Researcher: The target is a restriction endonuclease from an unclassified Cenarchaeum: MITDINLLSSLGGIVPGKISSEEFADTTKVSTNSAINMMEWWHQRGVGDVCDDCNYVYNTGSRLEAGIILIQRGISIRDVTTYLDWRDFEGLTGCILESEGFDVQYNLMMKSPRSEIDVVGIKMNTALLIDCKHWRRDVPYTVATKQTLRAEQWTTLHKMTAVPVIVTIHQERFTMHDVPIIPISKFRSFTEDFFGNIEHIKSIK

The starting nanobody is: QLQLVESGGGLVQAGGSMRLSCAASRNFKIVSMGWHRQAPGKQRELVAKIGDRFIVYADSVKGRFTISRDNTKNTVYLQMNSLKVEDTAVYYCAAFVLSQGRRYWGQGTQVTVSS

The predicted pose of the binder on its target:
Amino acid sequence: MITDINLLSSLGGIVPGKISSEEFADTTKVSTNSAINMMEWWHQRGVGDVCDDCNYVYNTGSRLEAGIILIQRGISIRDVTTYLDWRDFEGLTGCILESEGFDVQYNLMMKSPRSEIDVVGIKMNTALLIDCKHWRRDVPYTVATKQTLRAEQWTTLHKMTAVPVIVTIHQERFTMHDVPIIPISKFRSFTEDFFGNIEHIKSIK
Amino acid sequence: QLQLVESGGGLVQAGGSMRLSCAASRNFKIVSMGWHRQAPGKQRELVAKIGDRFIVYADSVKGRFTISRDNTKNTVYLQMNSLKVEDTAVYYCAAFVLSQGRRYWGQGTQVTVSS
């Protein structure tokens, strides 16, 4: 049996490309026999595709898929997130929104002036406009200001309530100038309760 | 109960084109969808996979096959151009479902490329 701690650490071995059991073992700091068992365990659950006798092919989305499996098994979303790159972090954020019934778009580009919103979630004529900060440090004030400006720009183009939000790996402060700063580990709860709490959240009409 | 329904297979001459489609029977959150194939006597292999932030192709099909996805219909498509006899296989649709944390498979559709 592979322990949850070992499954978590195995995320480090799920790297885009054709990966041998020896490369996986070296990356995850386990024996080659343990690496073979880990890679097969993942493959049986749909992560990785077999190639060339005991090699597996992973892609940029493979680690996100693996992380989702571990979260469903009860492994901490905070711990899983430390293994995800910034693109997978945006993907996880969007997956959480979609699981709560939002329609999701990524990397929404706006013009005049040029700007980008990392993740947009729309439900009940309300838009969550999310800036994803895959950082281990606290978010500076200017990030909240910039997201508010993007939300103001977005509402000039659309006729619905917009709510600027910042999602992080972790954050010791949960609000900055009325913009929610939500660690990814609490983001599902935030979205579950969003419409019940909207009167206490900065919104732009 | 997710069901994946493939369509579009059949017989085609070498050099020809074919489009496969696969629709999910329910509106579950699907993280990624893709196509795998299994030729007689061979293992099932990845052909193409598409997620919200990535697209992957097997080296053997790059430049000839194009995967696309319609998230509003939970449908994935595989456009196969410049088909070769070596592409003959049963093609299986796959979907990774968020709520289950696992991959689901369709029943498969036969693609036969004649010389």

Modeller: All structures and binding outcomes here are computational estimates, with nothing measured.

Researcher: Numbering sequentially along each chain, what does V56->I in the binder's CDR2 do?

Modeller: The starting design cannot be placed reliably, so V56's contacts are unknown. The variant is predicted to bind far better and becomes the best design so far. I56 rests against target V57, and its extra carbon probably improves the hydrophobic fit.

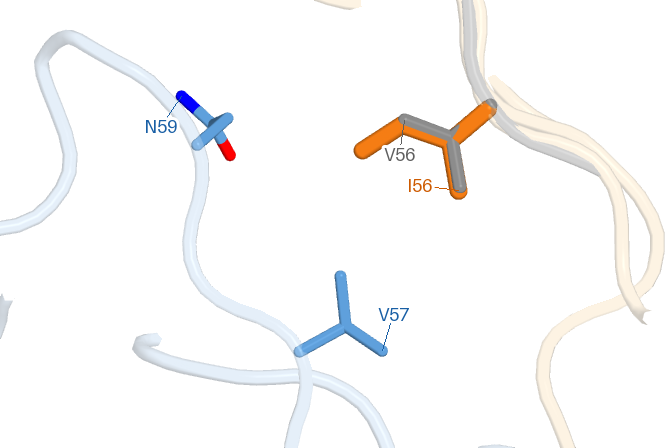
V56->I near target V57 and N59, with the old side chain gray, the new one orange and target residues blue. In every panel, a dashed line is a polar contact in that particular model; the description keeps to bonds found in a majority of the models.

Researcher: K29 in CDR1 lies against target Y106. What about K29->W?

Modeller: The modelled interface deteriorates, so lysine stays. W29 meets target S99 instead, and the binder shifts, its K49 swapping a salt bridge with target D49 for one with E65. The rigid ring may not fit where a flexible chain does.

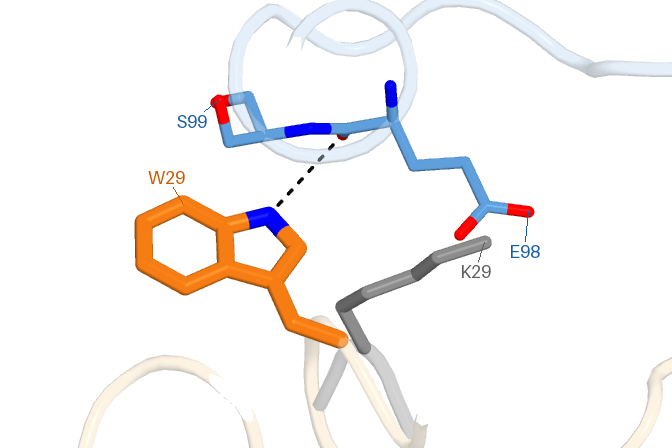
K29->W with target E98 and S99.

Researcher: In CDR3, L98 nestles among target L64, I68, G91 and C95. How does L98->E fare?

Modeller: It is expected to hurt badly, and the binder loses any reliable placement. Burying a carboxylate in this nonpolar patch is probably too costly.

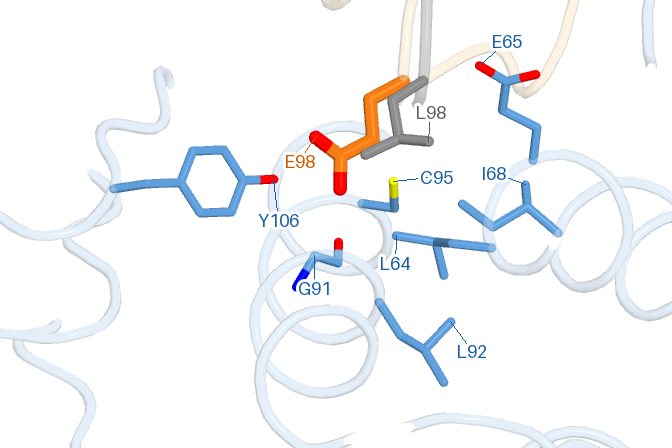
L98->E with target L64, I68, G91 and C95.

Researcher: And K29->R, at the lysine touching target Y106?

Modeller: Predicted binding is essentially unchanged, and the substitution is not kept. R29 touches target Y106 and E98, with a backbone hydrogen bond to E98. Either long, positive side chain seems to serve.

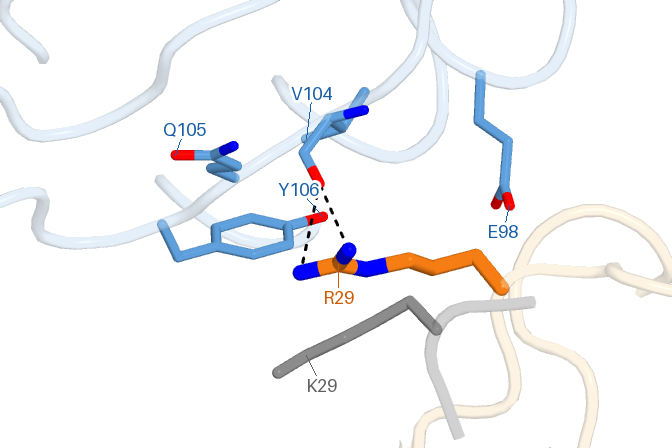
K29->R with target E98 and Y106.

Researcher: What does L98->V do where leucine meets target L64, I68, G91 and C95?

Modeller: The modelled interaction gets weaker. V98 only grazes target I68 and C95, which suggests that the position needs leucine's reach as well as its hydrophobicity.

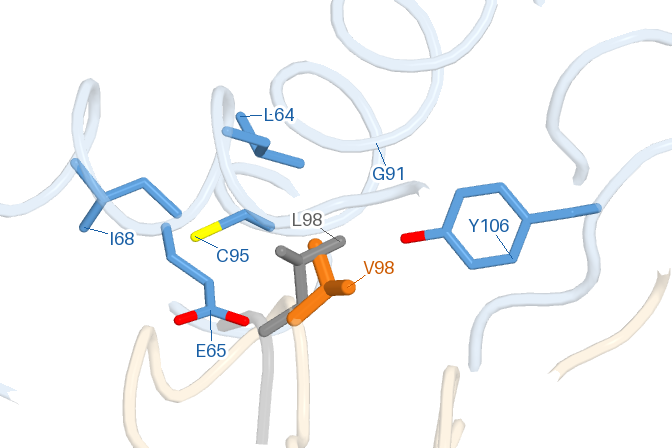
L98->V with target L64, I68, G91 and C95.

Researcher: CDR2's R53 sits near the similarly charged target R87, and CDR3's F96 leans on target E65. What happens with R53->H and F96->V together?

Modeller: The variant is predicted to bind worse. H53 has no lasting contact, V96 touches target N59, and the binder shifts, separating its L98 from target L64. Losing the phenyl ring may matter, but the two effects cannot be separated.

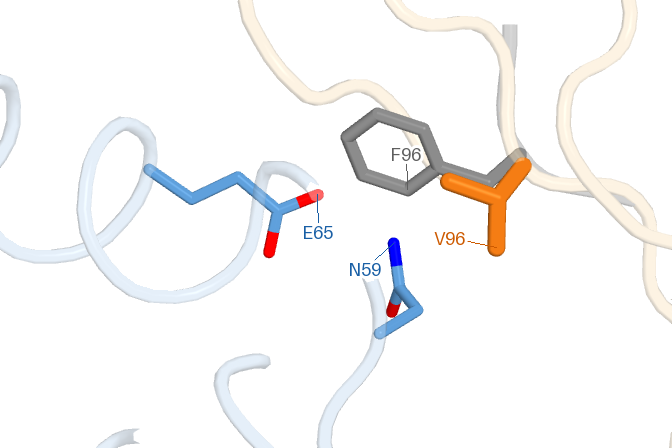
F96->V with target N59 and E65.

Researcher: The binder's S99, in CDR3, touches target C95 and hydrogen-bonds to E98. What about S99->L?

Modeller: The modelled interface deteriorates sharply, leaving no trustworthy binding arrangement. Leucine removes the hydroxyl and adds bulk, probably more than fits beside the target helix.

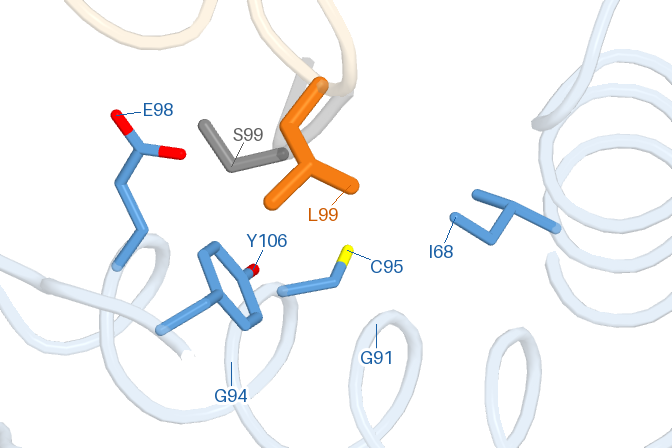
S99->L with target G94, C95 and E98.

Researcher: In CDR2, F54 contacts target N59 and I56 contacts target V57. How do F54->G and I56->V fare together?

Modeller: They are expected to hurt. G54 finds no steady partner, while V56 still reaches target V57. The binder moves, and its L98 leaves target L64 and I68. Trimming both side chains may loosen CDR2's support, consistent with the earlier preference for isoleucine, though neither substitution is isolated here.

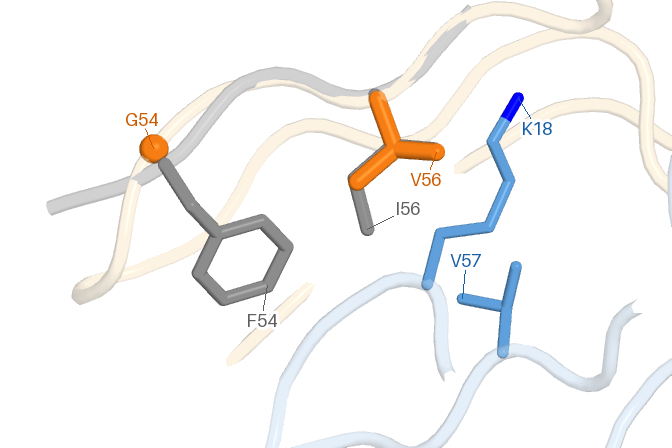
I56->V and F54->G with target K18 and V57.

Researcher: What does R53->K do beside the positive target R87?

Modeller: This variant is predicted to bind far worse, and its position on the target becomes uncertain. Both side chains carry the same charge, and the contacts do not explain so large an effect.

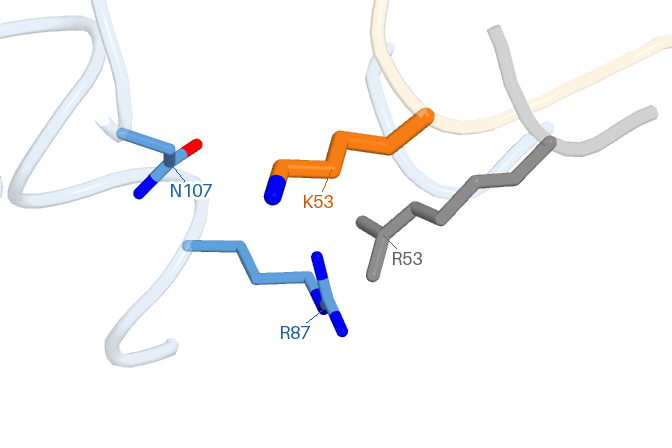
R53->K with target R87 and N107.

Researcher: And F96->H, at the ring resting on target E65?

Modeller: The modelled interaction weakens. H96 hydrogen-bonds to target E65, but the binder shifts, pulling its L98 from target I68 and its R103 from target G46. The polar bond apparently cannot replace phenylalanine's packing.

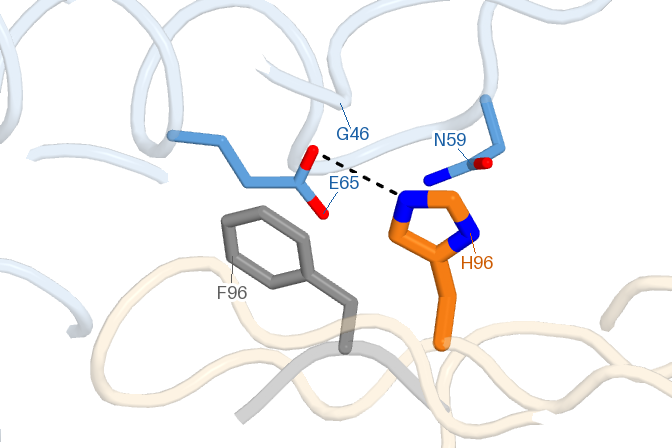
F96->H with target G46, N59 and E65.

Researcher: How about S99->K, where the binder's serine touches target C95 and bonds to E98?

Modeller: It is expected to hurt greatly. No dependable placement emerges, even though lysine's charge is opposite to that of target E98. Taken with leucine, this suggests a site suited to a small hydrogen-bonding residue.

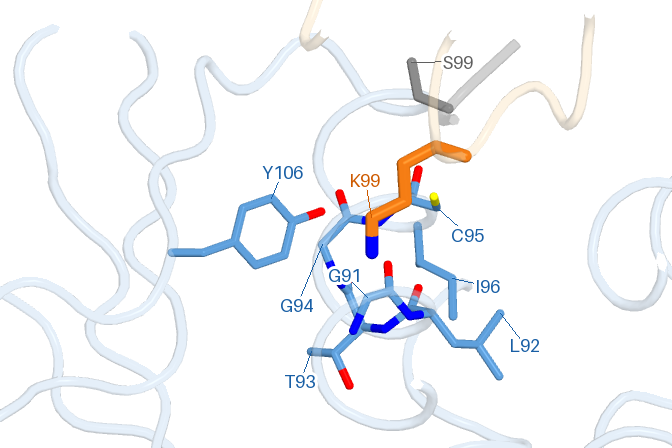
S99->K with target G91, G94, C95 and Y106.

Researcher: The best design so far still carries only V56->I. What does F54->T do to the contact with target N59?

Modeller: The modelled interface improves, and the substitution is carried forward. T54 touches both N59 and T60 on the target. A compact side chain with a hydroxyl probably suits this polar loop better than a phenyl ring.

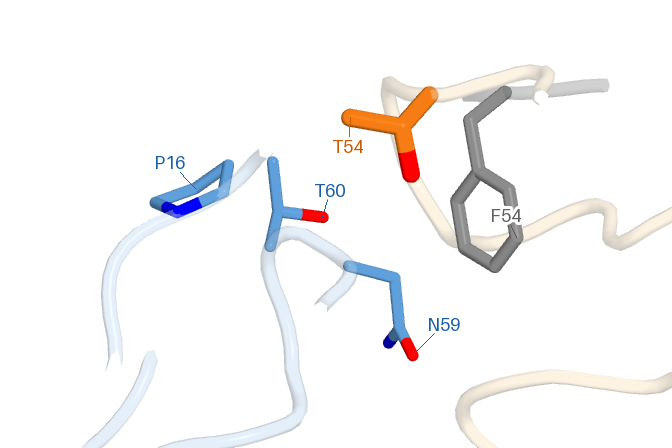
F54->T with target P16, N59 and T60.

Researcher: In CDR1, K29 now touches target Y106 and has a backbone hydrogen bond to E98, while S32 hydrogen-bonds to target E65. What about K29->R with S32->A?

Modeller: The pair is expected to help, giving a new best design so far. R29 keeps lysine's contacts, A32 sits against target N59, and framework L46 gains a backbone-to-backbone hydrogen bond with target V50. Since K29->R alone makes little difference in the earlier design, a better fit for alanine is plausible, but S32->A is not tested alone.

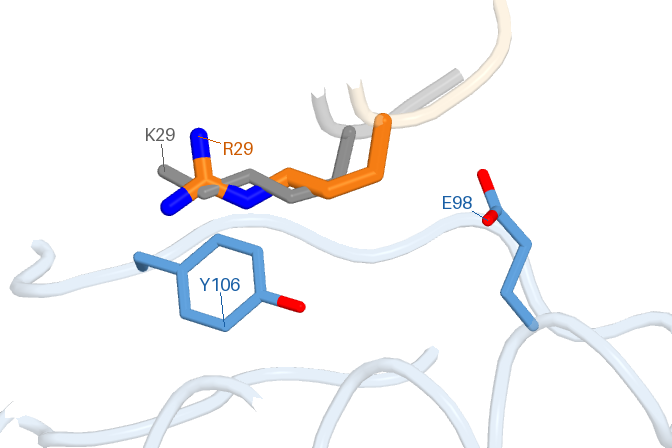
K29->R with target E98 and Y106.

Researcher: G101 in CDR3 only brushes target I68, I69 and Q72. What follows from G101->L?

Modeller: The modelled interaction gets much weaker. L101 contacts target L64, E65, I68 and C95, but binder F96 loses its hold on E65. Despite the added contacts, a side chain here may disturb a loop shape that glycine allows.

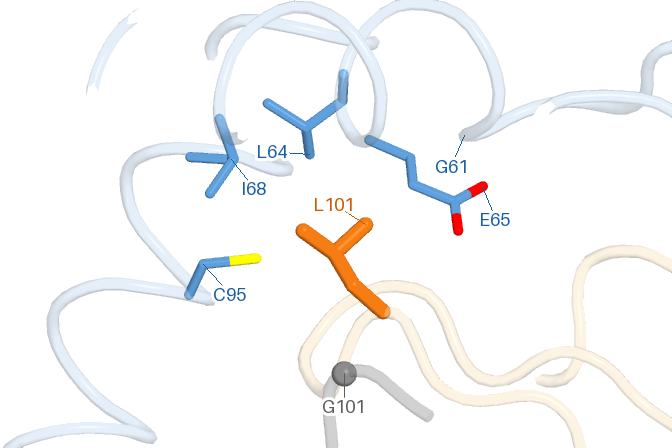
G101->L with target L64, E65, I68 and C95.

Researcher: And R53->G, replacing the positive charge near target R87?

Modeller: Predicted binding stays about level, so arginine remains. G53 makes no stable contact, while binder D52 gains a hydrogen bond to target T60. Arginine seems dispensable in this design, which leaves the lysine result unexplained.

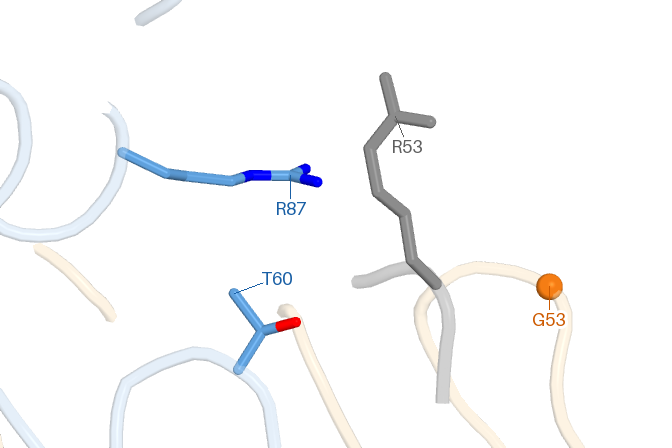
R53->G with target T60 and R87.

Researcher: Binder A32 sits against target N59. What does A32->V do?

Modeller: The variant is predicted to bind much worse. V32 still touches target N59, but the binder is displaced, suggesting too little room for a branched side chain.

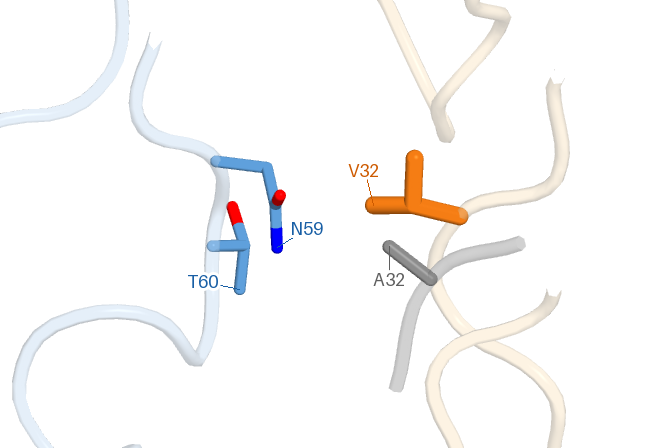
A32->V with target N59 and T60.

Researcher: What about G101->Q, at the glycine skimming target I68, I69 and Q72?

Modeller: The modelled interface deteriorates severely. Q101 lies against target I68. With polar and nonpolar replacements both faring poorly, glycine's small size or backbone freedom is probably what matters.

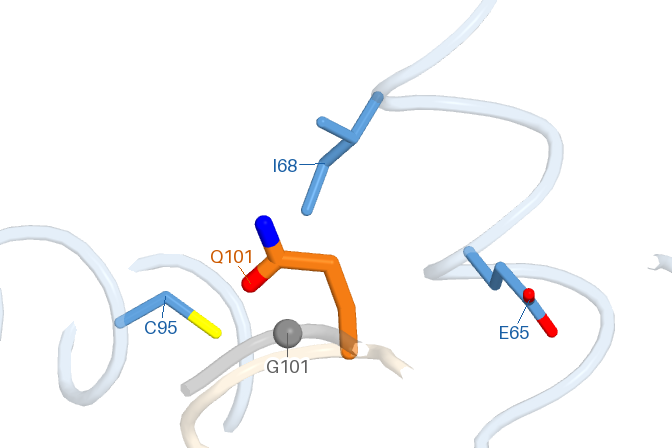
G101->Q with target E65, I68 and C95.

Researcher: Binder F96 now rests on target E65 and I69. How does F96->N fare?

Modeller: It is expected to hurt considerably. N96 hydrogen-bonds to target E65 but no longer touches I69, and binder L46 and R103 lose their hydrogen bonds to the target backbone at V50 and G46. As with histidine, a polar bond seems a poor trade for a large nonpolar ring.

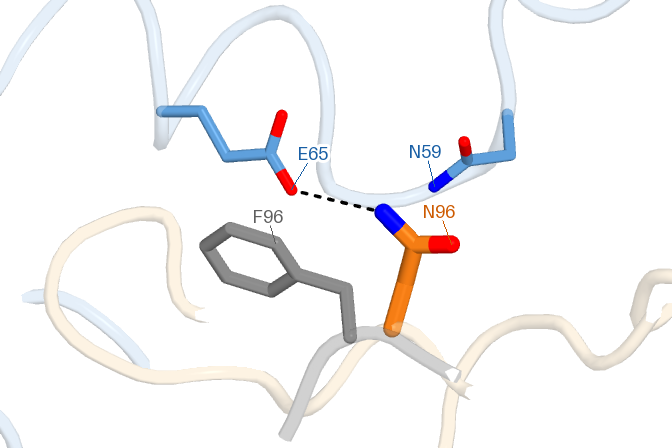
F96->N with target N59 and E65.

Researcher: Which design is best overall?

Modeller: The one carrying K29->R, S32->A, F54->T and V56->I. It has a confidently modelled interface and is predicted to bind far better than the start. Its sequence is: QLQLVESGGGLVQAGGSMRLSCAASRNFRIVAMGWHRQAPGKQRELVAKIGDRTIIYADSVKGRFTISRDNTKNTVYLQMNSLKVEDTAVYYCAAFVLSQGRRYWGQGTQVTVSS

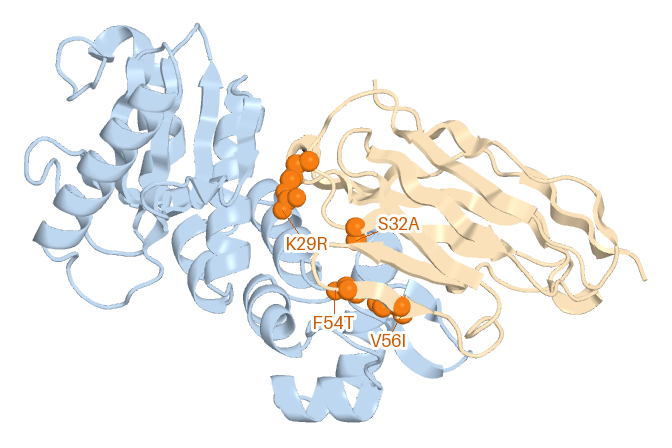
The final complex, with the target pale blue, the binder pale orange and side chains that differ from the start as orange spheres.

Researcher: What does this target want from a binder?

Modeller: Against the target's helices, the predictions favor a CDR3 that combines hydrophobic packing with small residues: aromatic F96 on target E65 and I69, L98 reaching target L64, S99 hydrogen-bonding to target E98, and glycine at 101.

Along target V57 to T60, they favor hydrophobic I56, compact T54 hydrogen-bonding to T60, and a small residue such as alanine at binder position 32. Arginine or lysine suits position 29, beside target Y106. Binder L46 pairs with the backbone of target V50, binder K49 and R103 form salt bridges with target D49, and binder D59 forms one with target K18, though no substitution tests these directly.

On the binder, the predictions argue against polar replacements at 96, a negative or shorter side chain at 98, added bulk at 32, 99 or 101, tryptophan at 29 and, for unclear reasons, lysine at 53.